# Fitting a Nanobody to a Helix of a Response Regulator

An exposed helix poses a mixed chemical problem: its nonpolar side chains favor being covered, while its charged ones need either water or a polar partner. The target here, a response regulator from Pseudomonadota, presents such a helix, and the binder is a nanobody. Every structure and outcome described is computed, and no measured affinity backs any of them.

Target sequence: MPNETLKRILCVEDEADIQAIVRIALEAVGGFELMVCGSGHDALRDAPTYEPDLILLDVMMPKLDGPATLVELRKQPSLKNTPIVFMTAKVQTHEVEQYRKMGAADVIAKPFDPMTLSDTLRGIWNNVP

Starting nanobody: QVQLVESGGGLVQPGGSLRLSCVASGFTSSNYLGNWFRQAPGKEREFVAGVLVGTNLLYYADSVKGRFTVSRDDAKNTVYLQMNSLKPEDTGVYYCKRQPIGSNWALWGQGTQVTVSS

The predicted pose of the binder on its target:
């Protein structure tokens, strides 16, 4: 079982407007501790030290995209089993299945509702083995 | 030296109104989240209301929607919380928080007491 309570979230998102909305949704409304990384490379640098309970990861990012970031994050011993949830505008069934096969715990559609995102993440957390 | 100072708290009867102010000094970001939180005795701090400065997006906890309004005066570097139709359940210490966009650091005020009692 993961930690009994979801508390620390790391979000990887390169667009500042989306970063702000995530912070409203998760830190202000949801009450989580939140770190926002602006790139996959920043996430690789900071995630091991931050020790998140869950990582929310944008799929489409320049240079190192979400899928590539997930692969690299899993190489870190402390993050091998950390639930990773993708955020993507492309939520066709085939694409979602591929993300799950890569080891993502779930996929969230963009745009998301900032007033309900925290409840969605708590639901995902409670279903992680 | 960067500081946030809340003011405007006090004792008020149910149904009354108060206006809280959060004045920043030394804070230079023009794009930030200006949030209000509150903490009742024996409870965890909870979100109340906020504004994403730069876009004028306002957002409220369900418990205060329709009763509280966030506004600001950029010239005075101040964010306000207008609290109307106050209830005993609104009692607590109210804190303001500013989060520059793109930063993982935030500035907190020291809090102002609001008491709603007969």
């Amino acid at each position: 079982m993961p930690n009994e309570t979801l508390k620390r979230i790391l979000c990887v998102e390169d667009e500042a407007d989306i970063q702000a909305i995530v912070r409203i949704a998760l830190e202000a409304v949801g009450g989580f501790e939140l770190m926002v990384c602006g790139s996959g490379h920043d996430a690789l640098r900071d995630a091991p030290t931050y020790e998140p309970d869950l990582i929310l990861l944008d799929v489409m990012m320049p240079k190192l995209d979400g899928p590539a970031t997930l692969v690299e994050l899993r190489k870190q011993p402390s993050l091998k089993n950390t639930p990773i949830v993708f955020m993507t505008a492309k939520v066709q069934t085939h694409e979602v299945e591929q993300y799950r096969k890569m080891g993502a715990a779930d996929v969230i559609a963009k745009p998301f509702d900032p007033m309900t995102l925290s409840d969605t993440l708590r639901g995902i957390w409670n279903n992680v083995p | 030296q960067v500081q946030l100072v809340e003011s405007g708290g006090g004792l008020v009867q149910p149904g009354g109104s108060l206006r809280l102010s959060c004045v920043a000094s030394g804070f230079t970001s023009s794009n930030y989240l200006g949030n209000w939180f509150r903490q009742a005795p024996g409870k965890e701090r909870e979100f109340v209301a906020g504004v994403l400065v730069g876009t004028n997006l306002l957002y409220y906890a369900d418990s205060v929607k329709g009763r509280f309004t966030v506004s600001r005066d950029d010239a005075k570097n101040t964010v306000y919380l207008q609290m109307n139709s106050l209830k005993p359940e609104d009692t607590g210490v109210y804190y303001c928080k500013r989060q520059p966009i793109g930063s993982n650091w935030a500035l907190w005020g020291q809090g102002t007491q609001v008491t709603v009692s007969s």

Residues are numbered sequentially along each chain, without an antibody numbering scheme. The site centers on the target helix from Ala16 to Val29. The nanobody meets it with all three binding loops (CDR1, CDR2 and CDR3) and part of its framework. Every substitution is in the nanobody, and each variant is made from and compared with the current lead, initially the starting design.

1. Changing lysine 97 to asparagine and glycine 102 to histidine, both in CDR3, seems to hurt predicted binding severely. In the lead, Lys97 forms a salt bridge with the target's Glu27, and Gly102 grazes its Gln19. The variant has no reliably modelled position on the target. Asparagine is short and uncharged, and histidine adds a ring where there was no side chain, so either could be responsible. The starting design remains the lead.

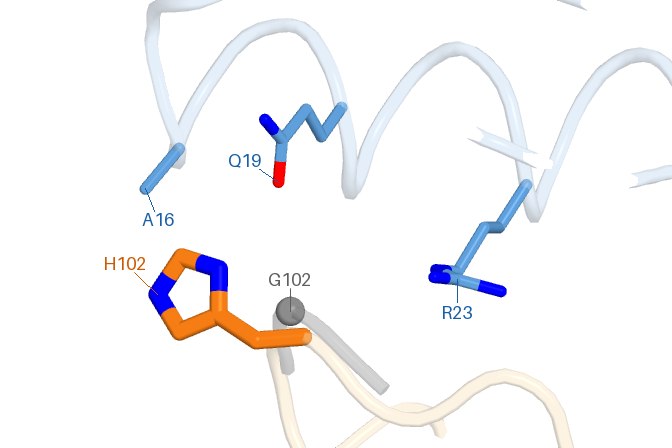
Glycine 102 to histidine near Ala16, Gln19 and Arg23, with the old residue in gray, the new side chain in orange and the target's residues in blue. Each close-up shows one of several predicted models, with close polar atoms joined by dashes; the text follows the consensus of the predictions, so the two can differ.

2. Between the current lead and a variant changing leucine 52 to phenylalanine and serine 103 to arginine, the better predicted binder is the variant. In CDR2, Leu52 rests on the target's Ala20 alone, whereas Phe52 covers Asp17, Ala20, Ile21 and Ile24. In CDR3, the backbone hydrogen bond from Ser103 to the target's Arg23 gives way to a glancing contact from Arg103. A broad ring plausibly suits this largely nonpolar patch, although the pairing prevents assigning credit. Both substitutions are carried forward.

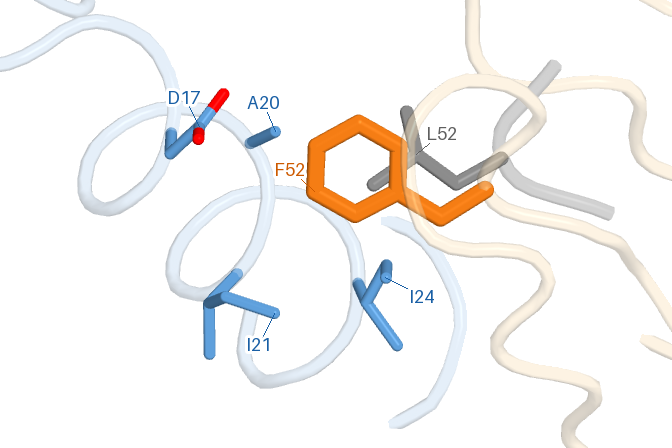
Leucine 52 to phenylalanine, with the target's Asp17, Ala20, Ile21 and Ile24.

3. As far as predicted binding goes, glycine 34 to asparagine in CDR1 is detrimental. Neither residue makes steady contact with the target, but other contacts shift. The nanobody's Ile101 gains the target's Ala20 and its Asn104 gains Met35, while Phe52 loses Ile24. Any effect is probably indirect, and these exchanges do not clearly explain it. Gly34 stays.

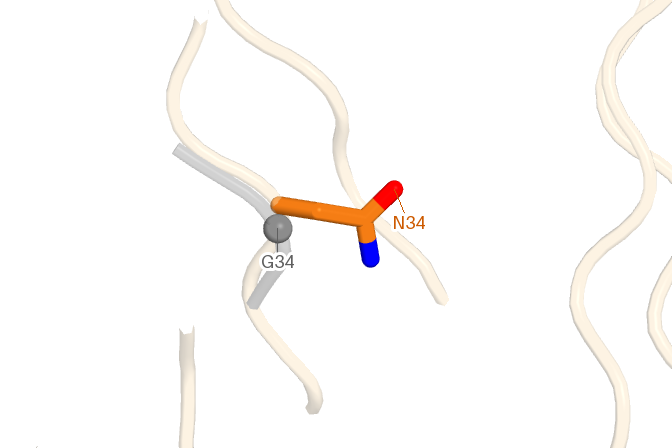
Glycine 34 to asparagine, with no target residue close enough to be drawn.

4. By the model's reckoning, threonine 55 to isoleucine gives a stronger binder than the current lead. Thr55, in CDR2, has no steady target contact, while Ile55 just reaches the target's Ile21. Replacing a hydroxyl-bearing side chain with a larger hydrocarbon may extend the nonpolar cover, though so light a touch is only a partial explanation. Ile55 joins the lead.

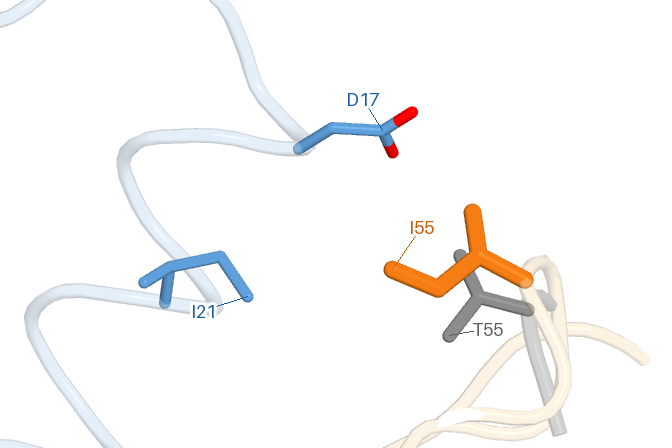
Threonine 55 to isoleucine, with the target's Asp17 and Ile21.

5. The nanobody carrying asparagine 31 to phenylalanine is predicted to fall far short of the current lead. Asn31, in CDR1, lies at the edge of the interface and brushes the target's Asp17. With phenylalanine, no dependable complex emerges. A bulky nonpolar ring may be a poor neighbor for a carboxylate, or it may disturb the loop. Asn31 is kept.

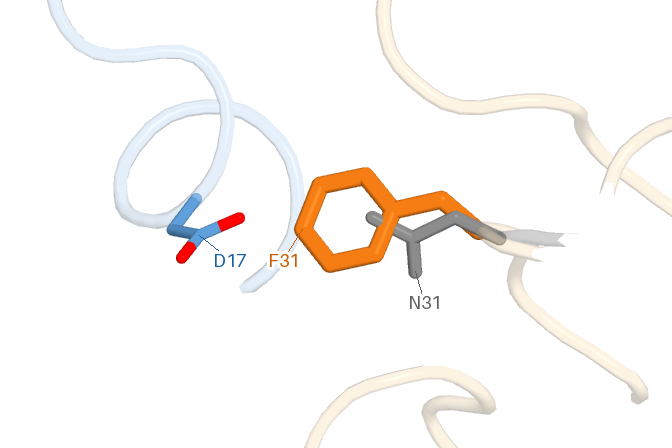
Asparagine 31 to phenylalanine near the target's Asp17, with the variant laid onto the earlier design's pose.

6. Changing isoleucine 101 to valine in CDR3 seems to help predicted binding. Ile101 packs against the target's Ala16, while Val101, though one carbon smaller, packs against both Ala16 and Ala20. Alanines leave the helix surface low, and a compact branched side chain may settle against it more closely. This variant becomes the lead.

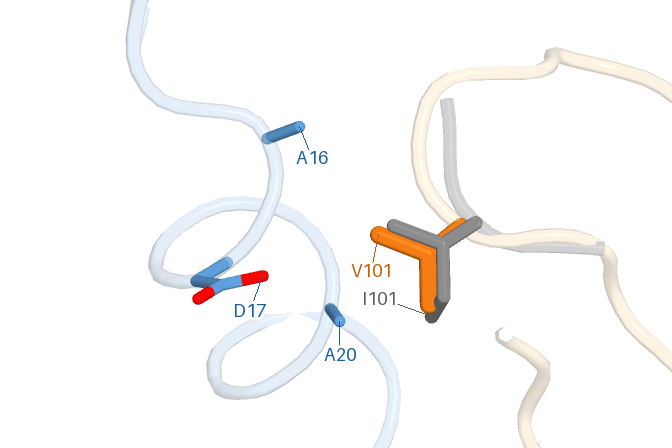
Isoleucine 101 to valine, with the target's Ala16, Asp17 and Ala20.

7. Of the current lead and a variant changing serine 29 to phenylalanine and leucine 33 to valine, the better predicted binder is the lead, by a wide margin. Within CDR1, Ser29 makes no steady target contact, but Leu33 lies against the target's Ala20 and Ile24. The variant cannot be placed with confidence. Valine may be too short to preserve that packing, although the new ring at position 29 could also contribute. Neither substitution is retained.

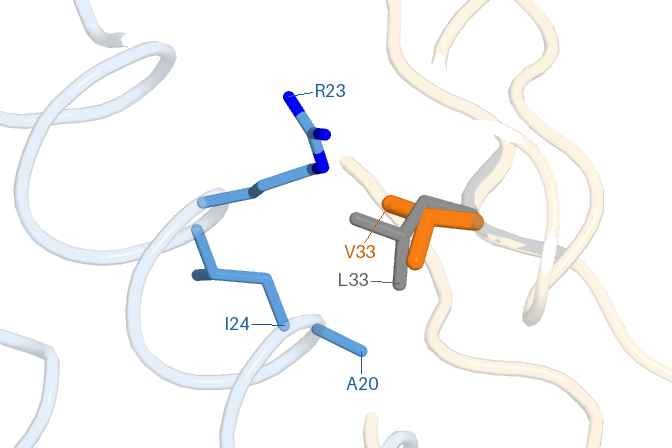
Leucine 33 to valine near the target's Ala20, Arg23 and Ile24, with the variant laid onto the earlier design's pose.

8. Glycine 34 to asparagine, now made in a lead containing Ile55 and Val101, is about neutral for predicted binding. Again, neither residue holds a contact with the target. The same substitution was unfavorable in variant 3, so its cost may depend on the surrounding sequence or reflect uncertainty in the prediction. It helps in neither setting, and the lead is unchanged.

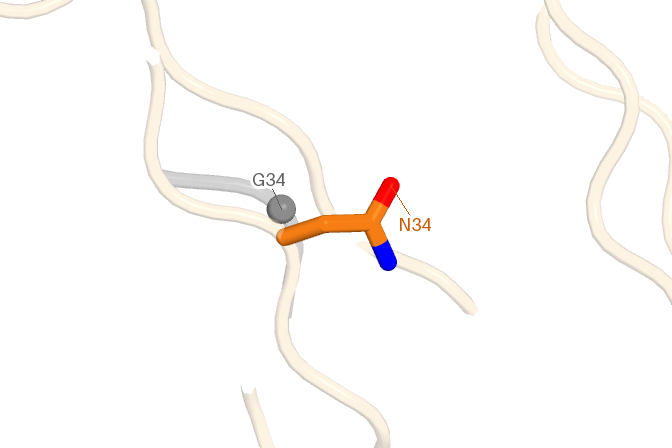
Glycine 34 to asparagine, with no target residue near enough to appear.

9. The model rates the valine 101 to tyrosine variant a much weaker binder than the current lead. Val101 fits against the target's Ala16 and Ala20, whereas the tyrosine variant yields no trustworthy arrangement. With valine preferred to both isoleucine and tyrosine, the likely reading is that this CDR3 position has little room. Val101 remains.

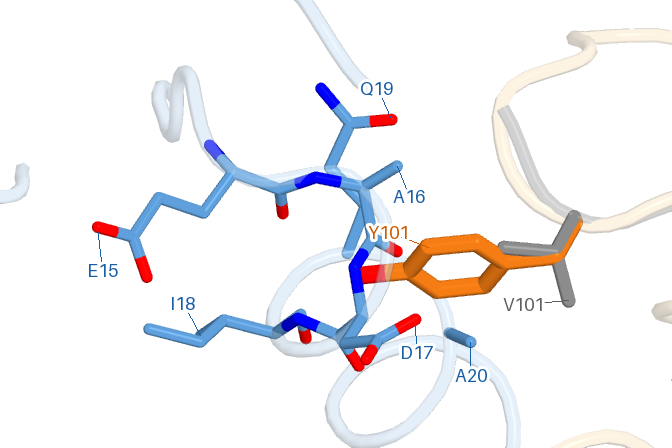
Valine 101 to tyrosine near the target's Glu15 through Ala20, with the variant laid onto the earlier design's pose.

10. With phenylalanine 52 changed to histidine, the nanobody is expected to underperform the current lead greatly. Phe52 spans the target's Asp17, Ala20, Ile21 and Ile24, but His52 only skims Ala20 and Ile21. Histidine is also aromatic, yet its ring is smaller and more polar. This single substitution suggests that the patch needs a broad hydrophobic surface, and that a ring alone is not enough. Phe52 is kept.

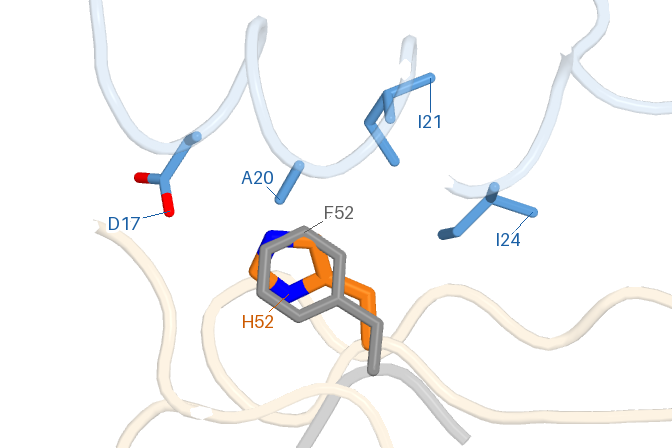
Phenylalanine 52 to histidine, with the target's Asp17, Ala20, Ile21 and Ile24.

11. Changing glutamine 99 to aspartate in CDR3 appears to hurt predicted binding. Gln99 packs against the target's Arg23, which might seem to invite an acidic partner. Asp99, however, ends up close to the target's Glu27, and repulsion between the two carboxylates probably explains the loss. A charge has to suit all of its neighbors. The lead keeps Gln99.

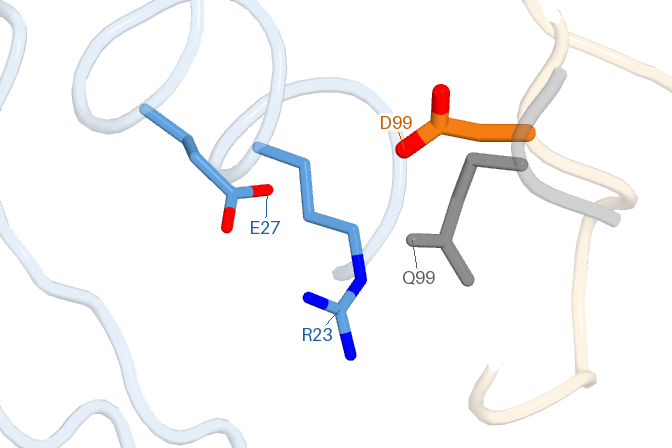
Glutamine 99 to aspartate, with the target's Arg23 and Glu27.

12. Between the current lead and the glycine 102 to leucine variant, the lead is by far the better predicted binder. Leu102 merely grazes the target's Ala16 and Gln19, as Gly102 does, while the nanobody's Leu33 shifts from the target's Ala20 to Arg23. The added bulk thus gains no local packing and may distort CDR3 or tilt the nanobody. This is consistent with variant 1, which also put a large residue here. Gly102 stays.

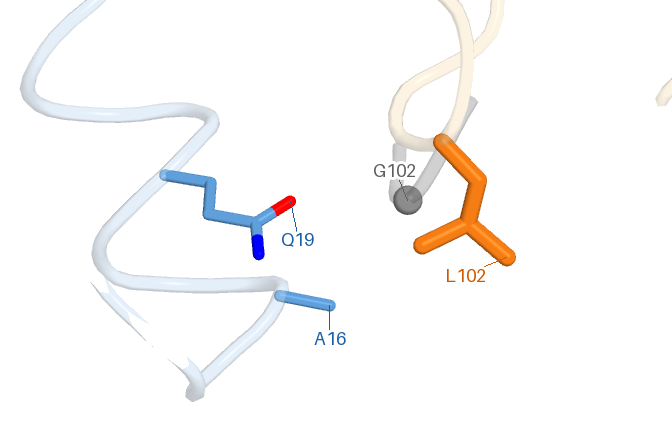
Glycine 102 to leucine, with the target's Ala16 and Gln19.

13. For predicted binding, combining phenylalanine 52 to leucine with asparagine 104 to valine is highly detrimental. In the lead, Phe52 covers the target's patch from Asp17 to Ile24, and Asn104 in CDR3 hydrogen-bonds to Arg23. The variant has no credible docked position. Leucine covered less of that patch in the starting design, and valine's side chain cannot form hydrogen bonds, so both may contribute. Neither is adopted.

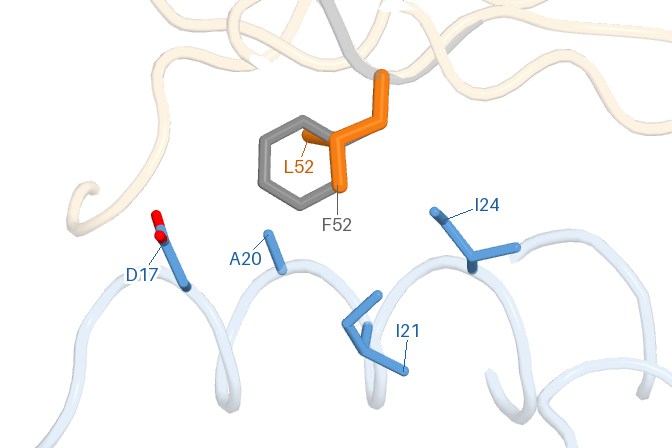
Phenylalanine 52 to leucine near the target's Asp17, Ala20, Ile21 and Ile24, with the variant laid onto the earlier design's pose.

14. By the model's reckoning, asparagine 31 to phenylalanine, this time alongside Val101, gives a far weaker binder than the current lead. Asn31 still touches the target's Asp17 only lightly, and the variant again lacks a reliable placement. The agreement with variant 5 suggests that even a marginal contact position can be intolerant of a large hydrophobic group. Asn31 is retained.

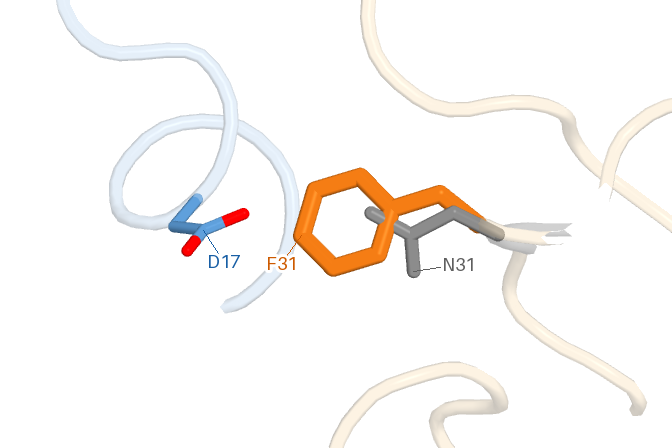
Asparagine 31 to phenylalanine beside the target's Asp17, with the variant laid onto the earlier design's pose.

15. The nanobody carrying glutamine 99 to glutamate and arginine 103 to lysine is predicted to trail the current lead badly. In this lead, Gln99 packs against the target's Arg23, and Arg103 makes a backbone hydrogen bond to it. The variant's binding geometry is unresolved. Lysine preserves the positive charge and could in principle make the same backbone bond, whereas glutamate may repeat the repulsion from Glu27 inferred for aspartate. The two effects are not separated, and both substitutions are dropped.

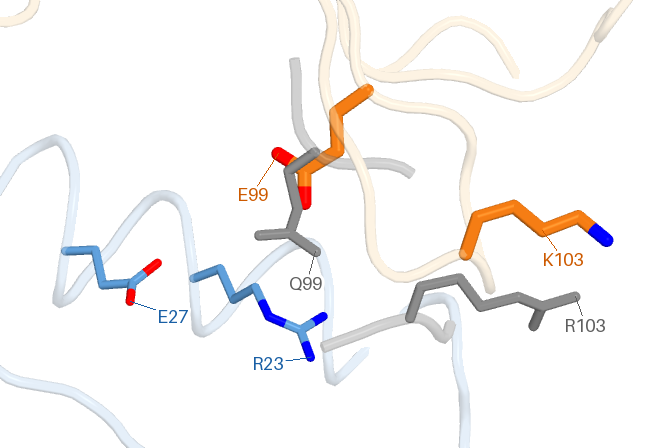
Glutamine 99 to glutamate and arginine 103 to lysine, with the target's Arg23 and Glu27.

16. Changing leucine 33 to alanine seems to damage predicted binding severely. Leu33 packs against the target's Ala20 and Ile24, and with alanine the model finds no convincing complex. A lone methyl group probably leaves a gap in the middle of the nonpolar interface. Because it is made alone, this substitution shows what variant 7 could only suggest: the prediction depends on this CDR1 position. Leu33 stays.

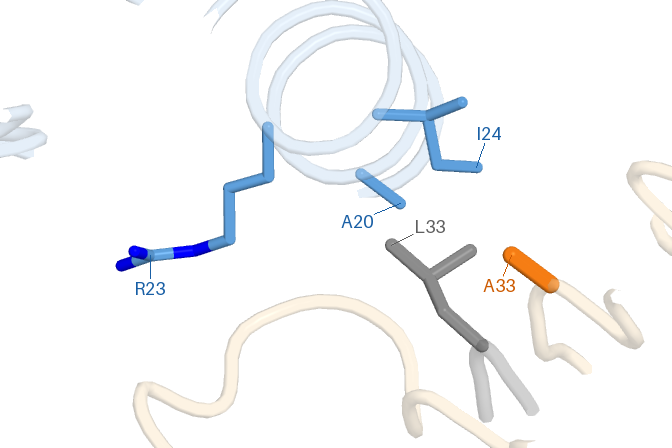
Leucine 33 to alanine, with the target's Ala20, Arg23 and Ile24.

17. Of the current lead and the tyrosine 59 to glutamate variant, the much better predicted binder is the lead. Tyr59, in CDR2, lies against the target's Ile24, while the variant has no well-defined position. Glutamate removes the aromatic surface and would bring a charge next to a hydrocarbon side chain, where shedding its water is likely to be costly. Tyr59 is kept.

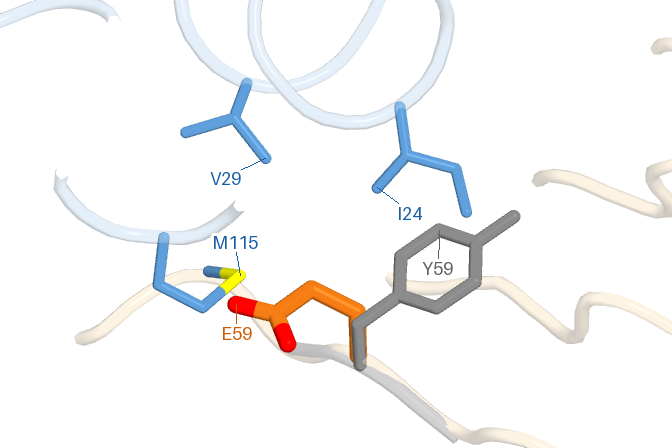
Tyrosine 59 to glutamate near the target's Ile24, Val29 and Met115, with the variant laid onto the earlier design's pose.

18. As far as predicted binding goes, leucine 33 to methionine is strongly detrimental. The packing of Leu33 against the target's Ala20 and Ile24 gives way to an uncertain complex. Methionine is hydrophobic and similar in volume, but it is longer, unbranched and more flexible. Taken with the alanine and valine variants, this suggests that leucine's shape matters as well as its nonpolar character. The lead is unchanged.

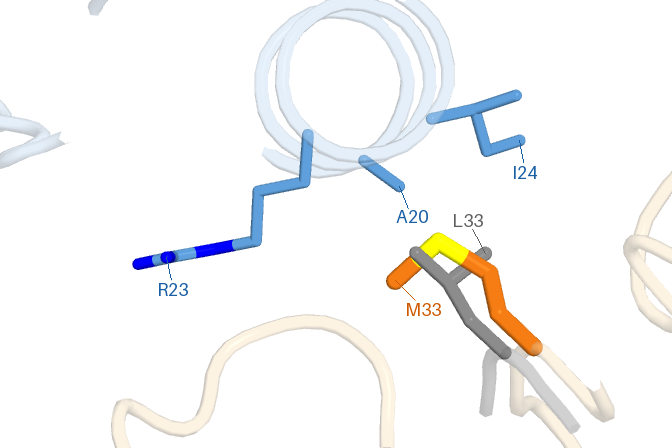
Leucine 33 to methionine, with the target's Ala20, Arg23 and Ile24.

The best design overall is variant 6, which differs from the start by Phe52, Ile55, Val101 and Arg103. It is predicted to bind far better than the starting nanobody, although its modelled interface is only moderately confident.

Final nanobody: QVQLVESGGGLVQPGGSLRLSCVASGFTSSNYLGNWFRQAPGKEREFVAGVFVGINLLYYADSVKGRFTVSRDDAKNTVYLQMNSLKPEDTGVYYCKRQPVGRNWALWGQGTQVTVSS

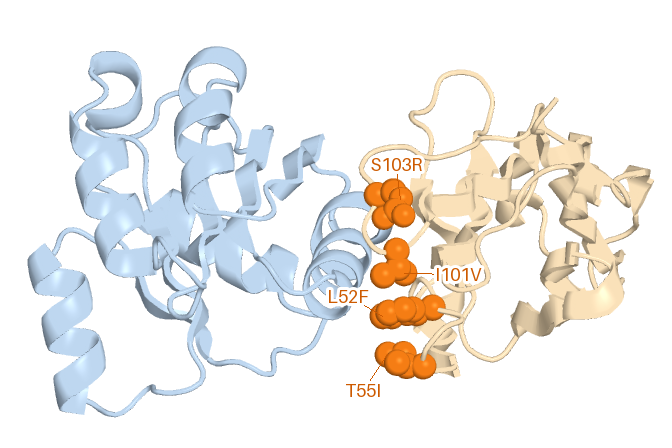
The whole final complex, with the target in pale blue, the nanobody in pale orange and the side chains that differ from the start as orange spheres.

What the predictions favor against this target is closely fitted nonpolar cover over its Ala16, Ala20, Ile21 and Ile24. On the nanobody, that means leucine at 33, a broad hydrophobic ring at 52, tyrosine at 59 and compact valine at 101, with isoleucine helping from the edge at 55. Framework Phe37 and Phe47 extend the cover to the target's Ala28, and Phe47 also to Val29, though neither is varied here.

The target's charged residues are met by CDR3. Lys97 pairs with Glu27, while Arg23 is held by packing from neutral Gln99 and by hydrogen bonds from Asn104 and the backbone of Arg103. Positions 97, 103 and 104 are changed only in combination, so their individual importance is less certain.

The predictions argue against an acidic residue at nanobody position 99, near the target's Glu27, and against histidine at 52 or glutamate at 59, over the nonpolar patch. They also disfavor bulky side chains at 31, 101 and 102, and both smaller and more flexible replacements for Leu33.